# Mutating a minibinder against a Eubacteriales peptidase domain protein

The target was a peptidase S24/S26A/S26B/S26C domain-containing protein from Eubacteriales.

Target sequence: MTDDSVPTGFEPLPKMVKRPLVGSIACGEPITAEENIEDYVDVPENVQCDFCLRCKGDSMIDAGIHDGDVVYIHITPQVENGQIAAVRIEGEATLKRVFWNEETQTLQLLAENRNFAPLVYTGPVLNTVHIEGRAVGYTHWF

The site comprised its C-terminal strand and the surrounding surface, where a 66-residue minibinder sat.

Starting binder: EKKLKYRVIFLFDEDPEYYYKKFFKKILKLMKKADKEEKKILKKIYKKAKKLYKKYGIAPILLEKQ

Predicted structure:
């Protein structure tokens, strides 16, 4: 019973914790290394977020994520097909929907925007792509 | 900064029906009390949250007024 029996007009905000917002990635460092952090942002403590990325451009608009939105990332190698992940490609972190085909040993990385071509990795070039974690949510300002 | 600024937090793979119903109740309650300018922003928030829920199953879990 969370309704009219409560004396306040609104529910209290959840407890917020600071999580690093990663801007750049130095070669050979963990994504959350101090030199990669450009800011700290408030995230509800019950959200499984280890670091954040700011979405740049419109590559994720079909998932509702717009330019400037802060995306919450949980560091994990466990990303299921169709989930959005933070991936490191050529030293840059970006957001992609991940598809792994076990039969062909092929990784497909898709933007959530049909105007962007899929990226396809197989064989030795797989070593150039690193999955940093799974996107669990995001913040949008109105 | 503008007086009327809201943050909405969206989560993937959370109970979207539960959170959407809770979010919807909250927005309707706020709109009853809101002036013209605040209603305009709240309607924009409502429309986006509804679209994301219906099309993508994304749960709006927080509405915070700045």
């Amino acid at each position: 019973m969370t309704d009219d029996s409560v004396p306040t007009g609104f529910e209290p905000l959840p407890k917020m914790v600071k999580r690093p917002l990663v801007g750049s990635i130095a070669c050979g460092e963990p994504i959350t290394a101090e030199e990669n952090i450009e800011d700290y942002v408030d995230v509800p403590e019950n959200v499984q977020c280890d670091f954040c990325l700011r979405c740049k451009g419109d590559s994720m608009i079909d998932a509702g994520i717009h330019d400037g939105d802060v995306v919450y990332i949980h560091i994990t190698p466990q990303v299921e097909n169709g989930q959005i992940a933070a991936v490191r490609i050529e030293g840059e972190a970006t957001l992609k929907r991940v598809f792994w085909n076990e039969e062909t040993q092929t990784l497909q990385l898709l933007a959530e925007n049909r105007n962007f071509a899929p990226l396809v990795y197989t064989g030795p070039v797989l070593n150039t792509v690193h999955i940093e974690g799974r996107a669990v949510g995001y913040t949008h300002w109105f | 900064e503008k007086k009327l600024k809201y943050r909405v937090i969206f989560l993937f793979d959370e109970d979207p029906e539960y959170y959407y119903k809770k979010f919807f109740k909250k927005i309707l309650k706020l709109m009853k009390k809101a002036d013209k300018e605040e209603k305009k922003i709240l309607k924009k928030i409502y429309k986006k949250a509804k679209k994301l829920y219906k099309k993508y199953g994304i749960a709006p879990i927080l509405l915070e007024k700045q």

All structures and binding effects described here were computed, not measured. Each round mutated the baseline, meaning the best design up to that point. Residues belong to the binder unless marked as the target's.

## Round 1: R to E at position 7, I to L at position 58

R7 hydrogen-bonded to the target's D42 backbone and lay against its T139 and W141; I58 grazed target A63. The mutant was predicted to stick about as well as the baseline and was not kept. E7 lost only the hydrogen bond, which therefore seemed dispensable, and L58 remained peripheral.

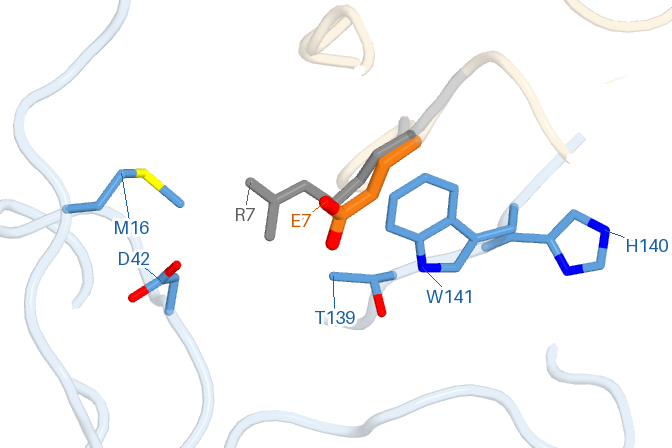
R to E at position 7 near target D42, T139 and W141, with the old side chain gray, the new orange and target residues blue. Each close-up shows one of several predicted models, with close polar atoms joined by dashes; the text counts only contacts that most of the models share.

## Round 2: L to G at position 30, I to L at position 45

L30 had no steady target contact, while I45 touched target F142. The prediction flagged an affinity loss. L45 still reached that residue, but K48 lost its hydrogen bond to target H66. Glycine may also have destabilized the first helix.

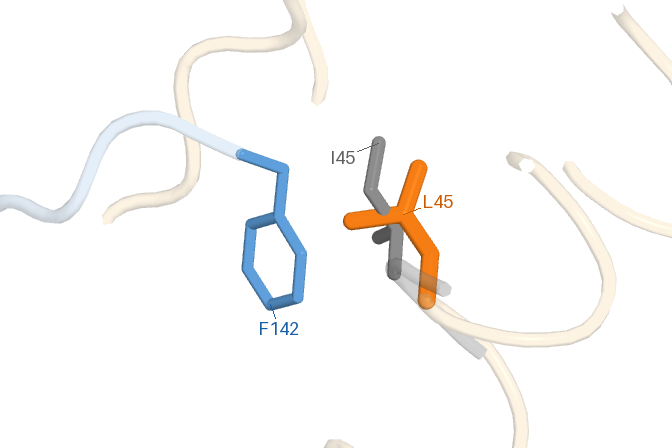
I to L at position 45 beside target F142.

## Round 3: I to W at position 9, K to F at position 48

I9 rested on target P44 and Y72; K48 hydrogen-bonded to target H66 and H140. Predicted binding was essentially unchanged, so the baseline stayed. W9 added contact with target M16 and hydrogen bonds to target Y72 and T139, while F48 offered packing alone. Gains and losses may have cancelled.

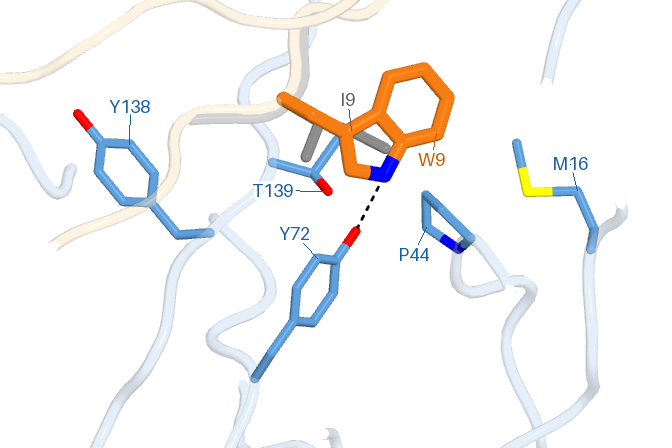
I to W at position 9 among target M16, P44, Y72 and T139.

## Round 4: R to F at position 7, F to N at position 12

R7 contacted target D42, T139 and W141; F12 nestled against target I84 and A135 through Y138. The pair was flagged as probably binding far more loosely. F7 lost the hydrogen bond, and N12 retained only target V136. Since round 1 tolerated losing that bond, the missing ring at position 12 was the likelier cause.

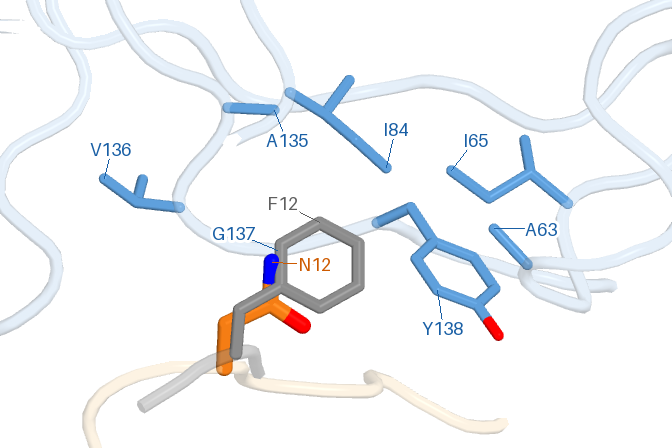
F to N at position 12 near target I84 and A135 through Y138.

## Round 5: K to R at position 26, Y to K at position 56

K26 lacked a steady partner; Y56 leaned on target D62 and hydrogen-bonded to its backbone. Introducing these mutations increased predicted affinity, and both entered the baseline. K56 kept the bond, R26 brushed target L13, and Y19 gained a hydrogen bond to target N46. Lysine may suit the acidic surroundings of position 56, though neither mutation was tested alone.

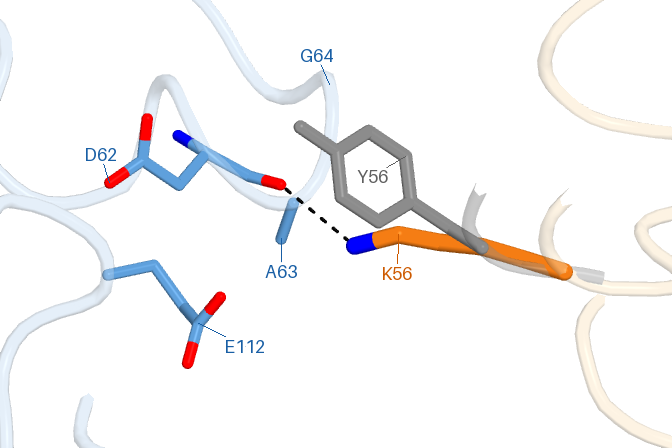
Y to K at position 56 near target D62 and E112.

## Round 6: R to K at position 26, L to D at position 52

R26 skimmed target L13, and L52 skimmed target A63, G64 and Y138. This binder was predicted to stick less well than the baseline. K26 met target F10, while D52 lost touch with target A63. A partly buried carboxylate may have been costly.

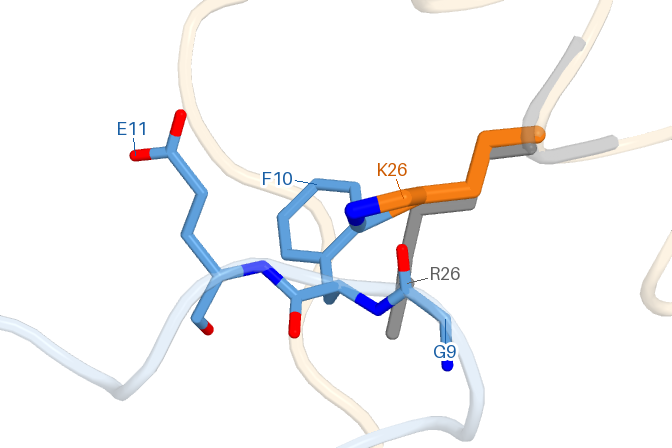
R to K at position 26 near target F10, with the old binder overlaid on the new pose.

## Round 7: F to Q at position 10, I to F at position 45

F10 held target Y138 through packing and a backbone hydrogen bond; I45 touched target F142. The prediction flagged a large affinity loss. Both replacements kept those contacts, but K44 and K48 came off target F142. Crowding by F45 or losing the ring at position 10 could have been responsible.

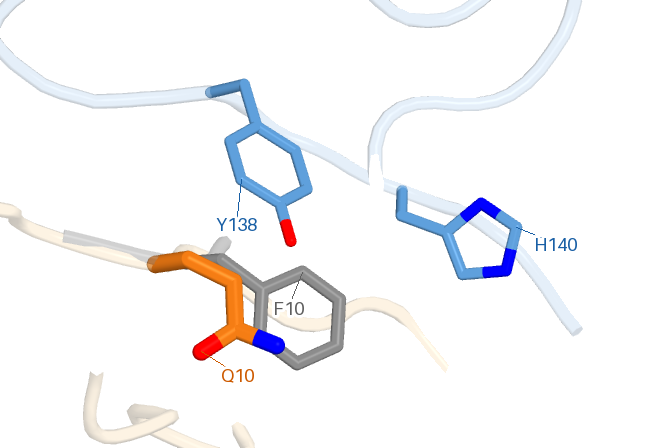
F to Q at position 10 beside target Y138 and H140.

## Round 8: V to H at position 8, K to F at position 48

V8 and K48 both touched target F142, and hydrogen-bonded to the backbones of target H140 and G64, respectively. The mutations greatly weakened modelled binding. H8 kept its strand pairing, while F48 traded its hydrogen bond for broader packing. Round 3 tolerated F48, making the larger, more polar histidine the stronger suspect.

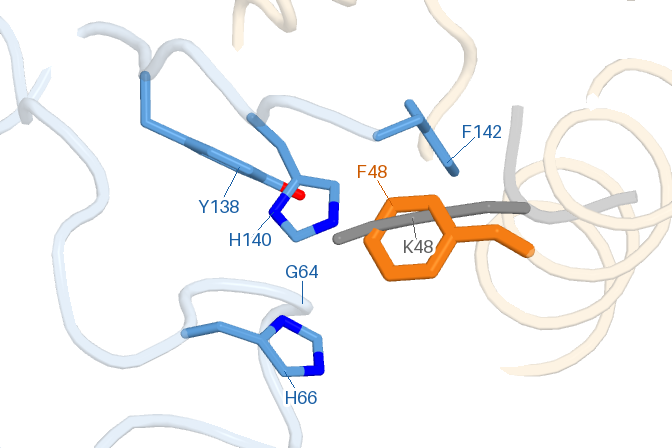
K to F at position 48 among target G64, H66, H140 and F142.

## Round 9: D to Q at position 13, K to L at position 48

D13 formed a salt bridge with target R134, and K48 hydrogen-bonded to the target's G64 backbone. Binding was predicted to be far looser than the baseline's. Both interactions vanished and the binder shifted, suggesting that one or both had helped position it.

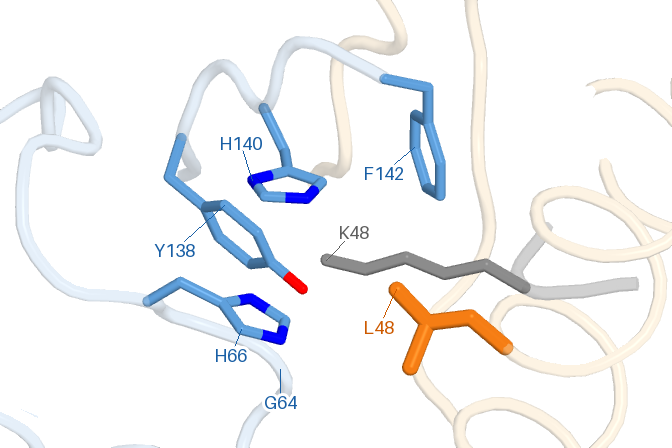
K to L at position 48 near target G64 and F142.

## Round 10: V to H at position 8, K to M at position 44

V8 and K44 both lay against target F142. Introducing the pair sharply decreased predicted affinity. H8 preserved valine's contacts, while M44 scarcely reached the target. A second loss involving H8 suggested that this strand position preferred a compact hydrophobic residue.

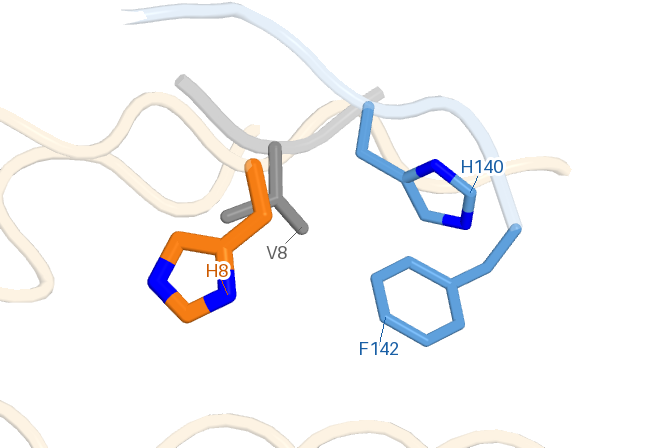
V to H at position 8 beside target H140 and F142.

## Round 11: R to P at position 7, F to Y at position 10

R7 rested on target T139 and W141; F10 paired with target Y138. The mutant was predicted to stick far better and became the baseline. P7 retained target W141, Y10 kept phenylalanine's contacts, and K5 and E64 picked up target F142 and L13, respectively. Proline may have stiffened the start of the strand, but its contribution could not be separated from tyrosine's.

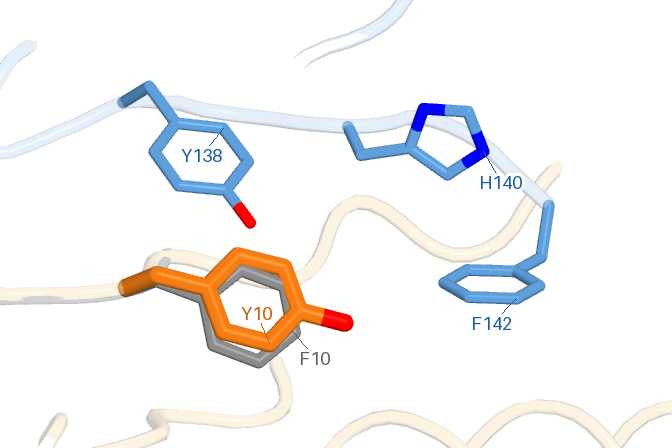
F to Y at position 10 near target Y138, H140 and F142.

## Round 12: Y to N at position 10, L to V at position 62

Y10 lay against target Y138, and L62 grazed target L13. The prediction flagged a large affinity loss. Both replacements kept their partners, but K48 lost its hydrogen bond to target G64. As in round 7, an amide may have substituted poorly for a ring.

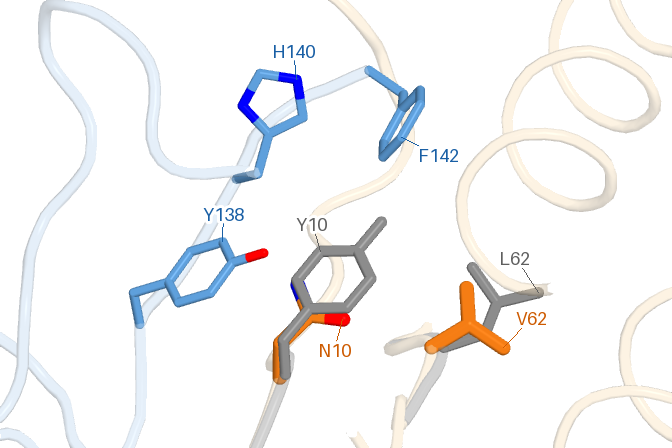
Y to N at position 10 and L to V at position 62, with target Y138 and H140.

## Round 13: P to E at position 7, K to R at position 44

P7 touched target W141, and K44 touched target F142. The mutations weakened predicted binding. Both contacts survived, and E7 even added a hydrogen bond to target T139. Losing proline's rigidity, or the K5 and K48 contacts with target F142, may have outweighed it.

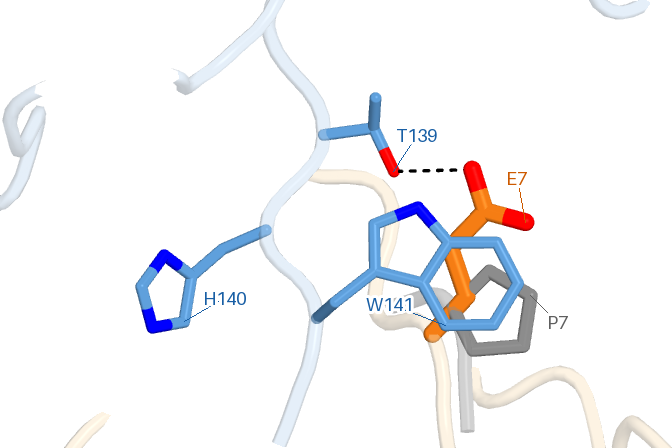
P to E at position 7 beside target T139 and W141.

## Round 14: F to Y at position 12, K to M at position 22

F12 covered target A135 through Y138; K22 hydrogen-bonded to the target's P12 backbone. Predicted binding was about level with the baseline, which stayed. Y12 reproduced the ring's contacts, suggesting either aromatic fitted. M22 exchanged the bond for packing against target E11 and P12.

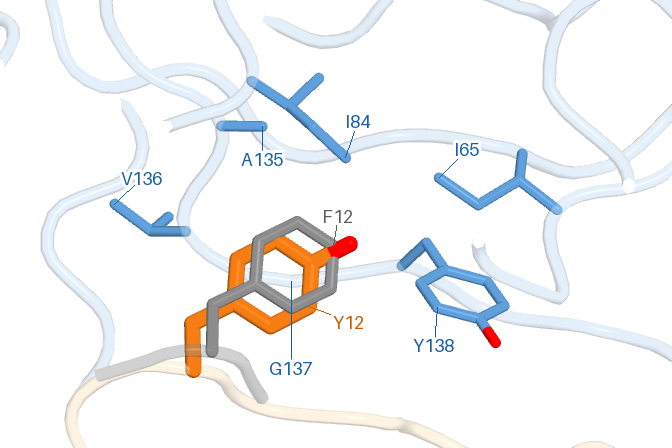
F to Y at position 12 against target A135 through Y138.

## Round 15: K to Y at position 22, E to Y at position 64

K22 bonded to target P12, and E64 rested on target L13. Introducing both tyrosines greatly decreased computed affinity. Y22 lay against target V6 and E11 instead, Y64 made only glancing contact, and K5 left target W141 and F142. The bulky rings may have disturbed the wider fit.

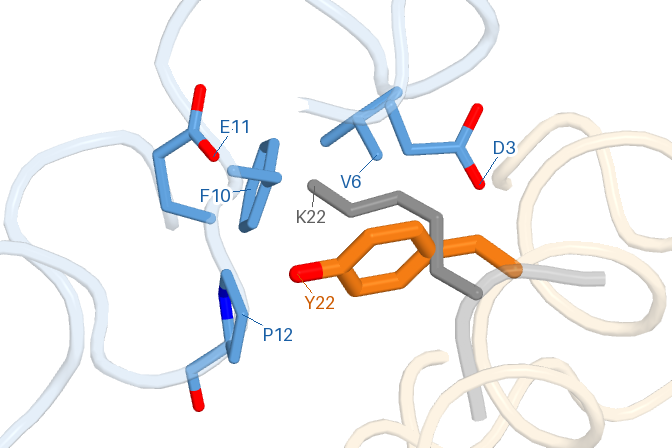
K to Y at position 22 near target V6, E11 and P12.

## Round 16: Y to E at position 10, L to K at position 11

Y10 paired with target Y138; L11 sat against target V47 and Y72. This binder was predicted to stick far worse than the baseline. It could not be placed reliably, leaving its contacts unknown. Two charges probably suited this hydrophobic stretch poorly.

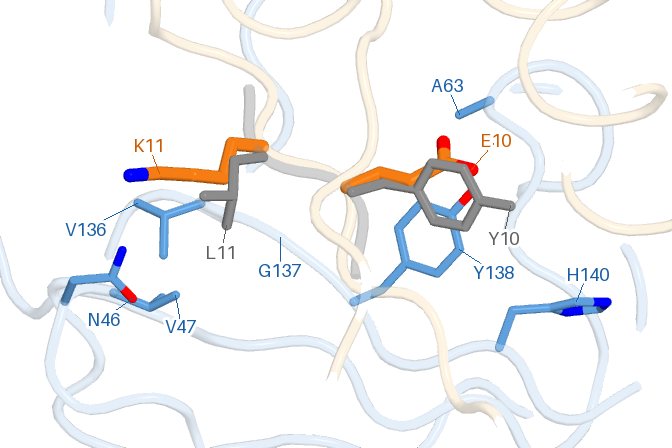
Y to E at position 10 and L to K at position 11, with target V47 and Y138.

## Round 17: R to L at position 26, I to M at position 61

R26 brushed target L13, and I61 leaned on target P14. The prediction flagged a large affinity loss. M61 kept its partner, L26 had none, and K5 and E64 lost their packing. The local contacts did not explain so large a drop.

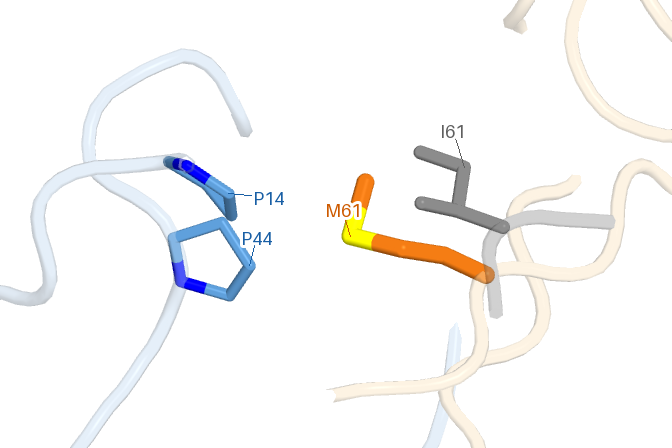
I to M at position 61 near target P14 and P44.

## Round 18: I to V at position 9, L to F at position 62

I9 contacted target P44 and Y72; L62 grazed target L13. The mutations greatly weakened predicted binding. V9 kept both partners, but F62 had none and neighboring I61 left target P14. Thinner packing at position 9 or a disturbed second strand may have contributed.

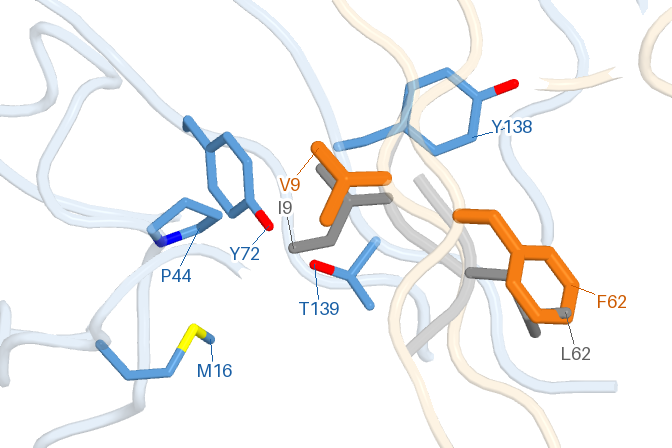
I to V at position 9 and L to F at position 62, with target P44 and Y72.

## Round 19: R to E at position 26, L to A at position 62

R26 and L62 both lightly touched target L13. Binding was predicted to be far looser than the baseline's. E26 hydrogen-bonded to the target's F10 backbone and A62 grazed target P14, but K5 and Y19 lost their contacts. Every replacement of L62 accompanied a large loss, hinting that it supported the binder's fold.

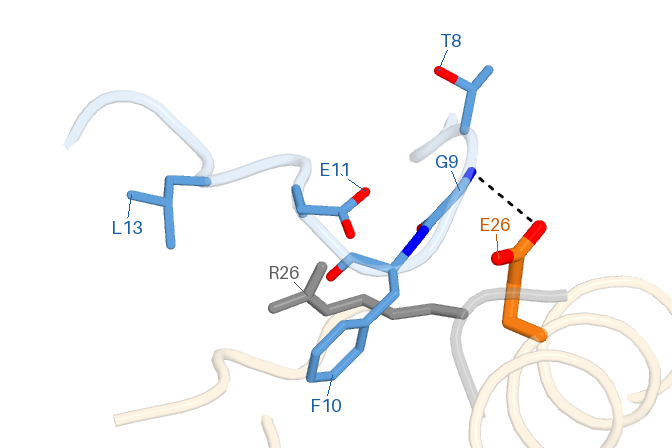
R to E at position 26 near target F10, E11 and L13.

## The best design and what the target favored

The round 11 design was best overall, with far better predicted binding than the start and a confidently modelled interface. It carried R to P at position 7, F to Y at position 10, K to R at position 26 and Y to K at position 56. Its K56 formed a salt bridge with target E112.

Final binder: EKKLKYPVIYLFDEDPEYYYKKFFKRILKLMKKADKEEKKILKKIYKKAKKLYKKKGIAPILLEKQ

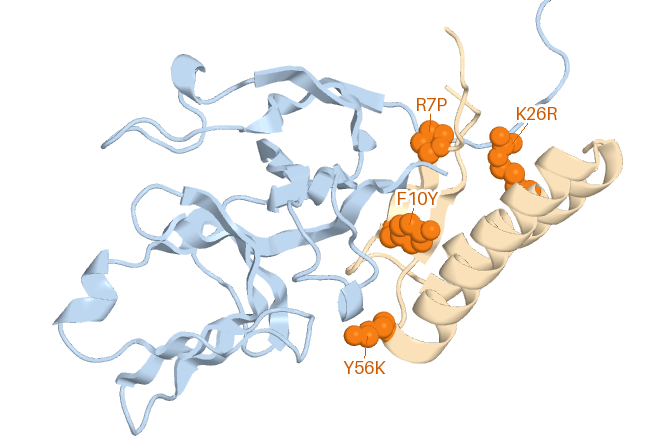
The final complex, with the target pale blue, the binder pale orange and mutated side chains as orange spheres.

The predictions favored extending the target's sheet, with backbone hydrogen bonds from binder positions 6, 8, 10 and 12 to target F142, H140, Y138 and V136. Along that stretch they preferred proline at 7, compact valine at 8, substantial hydrophobic side chains at 9 and 11, and aromatic rings at 10 and 12. Around it, the favored design set K44, I45 and K48 against target F142, I61 against target P14, and complementary charges at 13 and 56 opposite target R134 and E112.

Because mutations came in pairs, these individual preferences remained inferences. The predictions argued against histidine at 8, amides or charges in place of the hydrophobic residues at 10 through 12, glycine or aspartate in place of helix leucines, and replacing L62. An extra hydrogen bond was no guarantee of better predicted binding.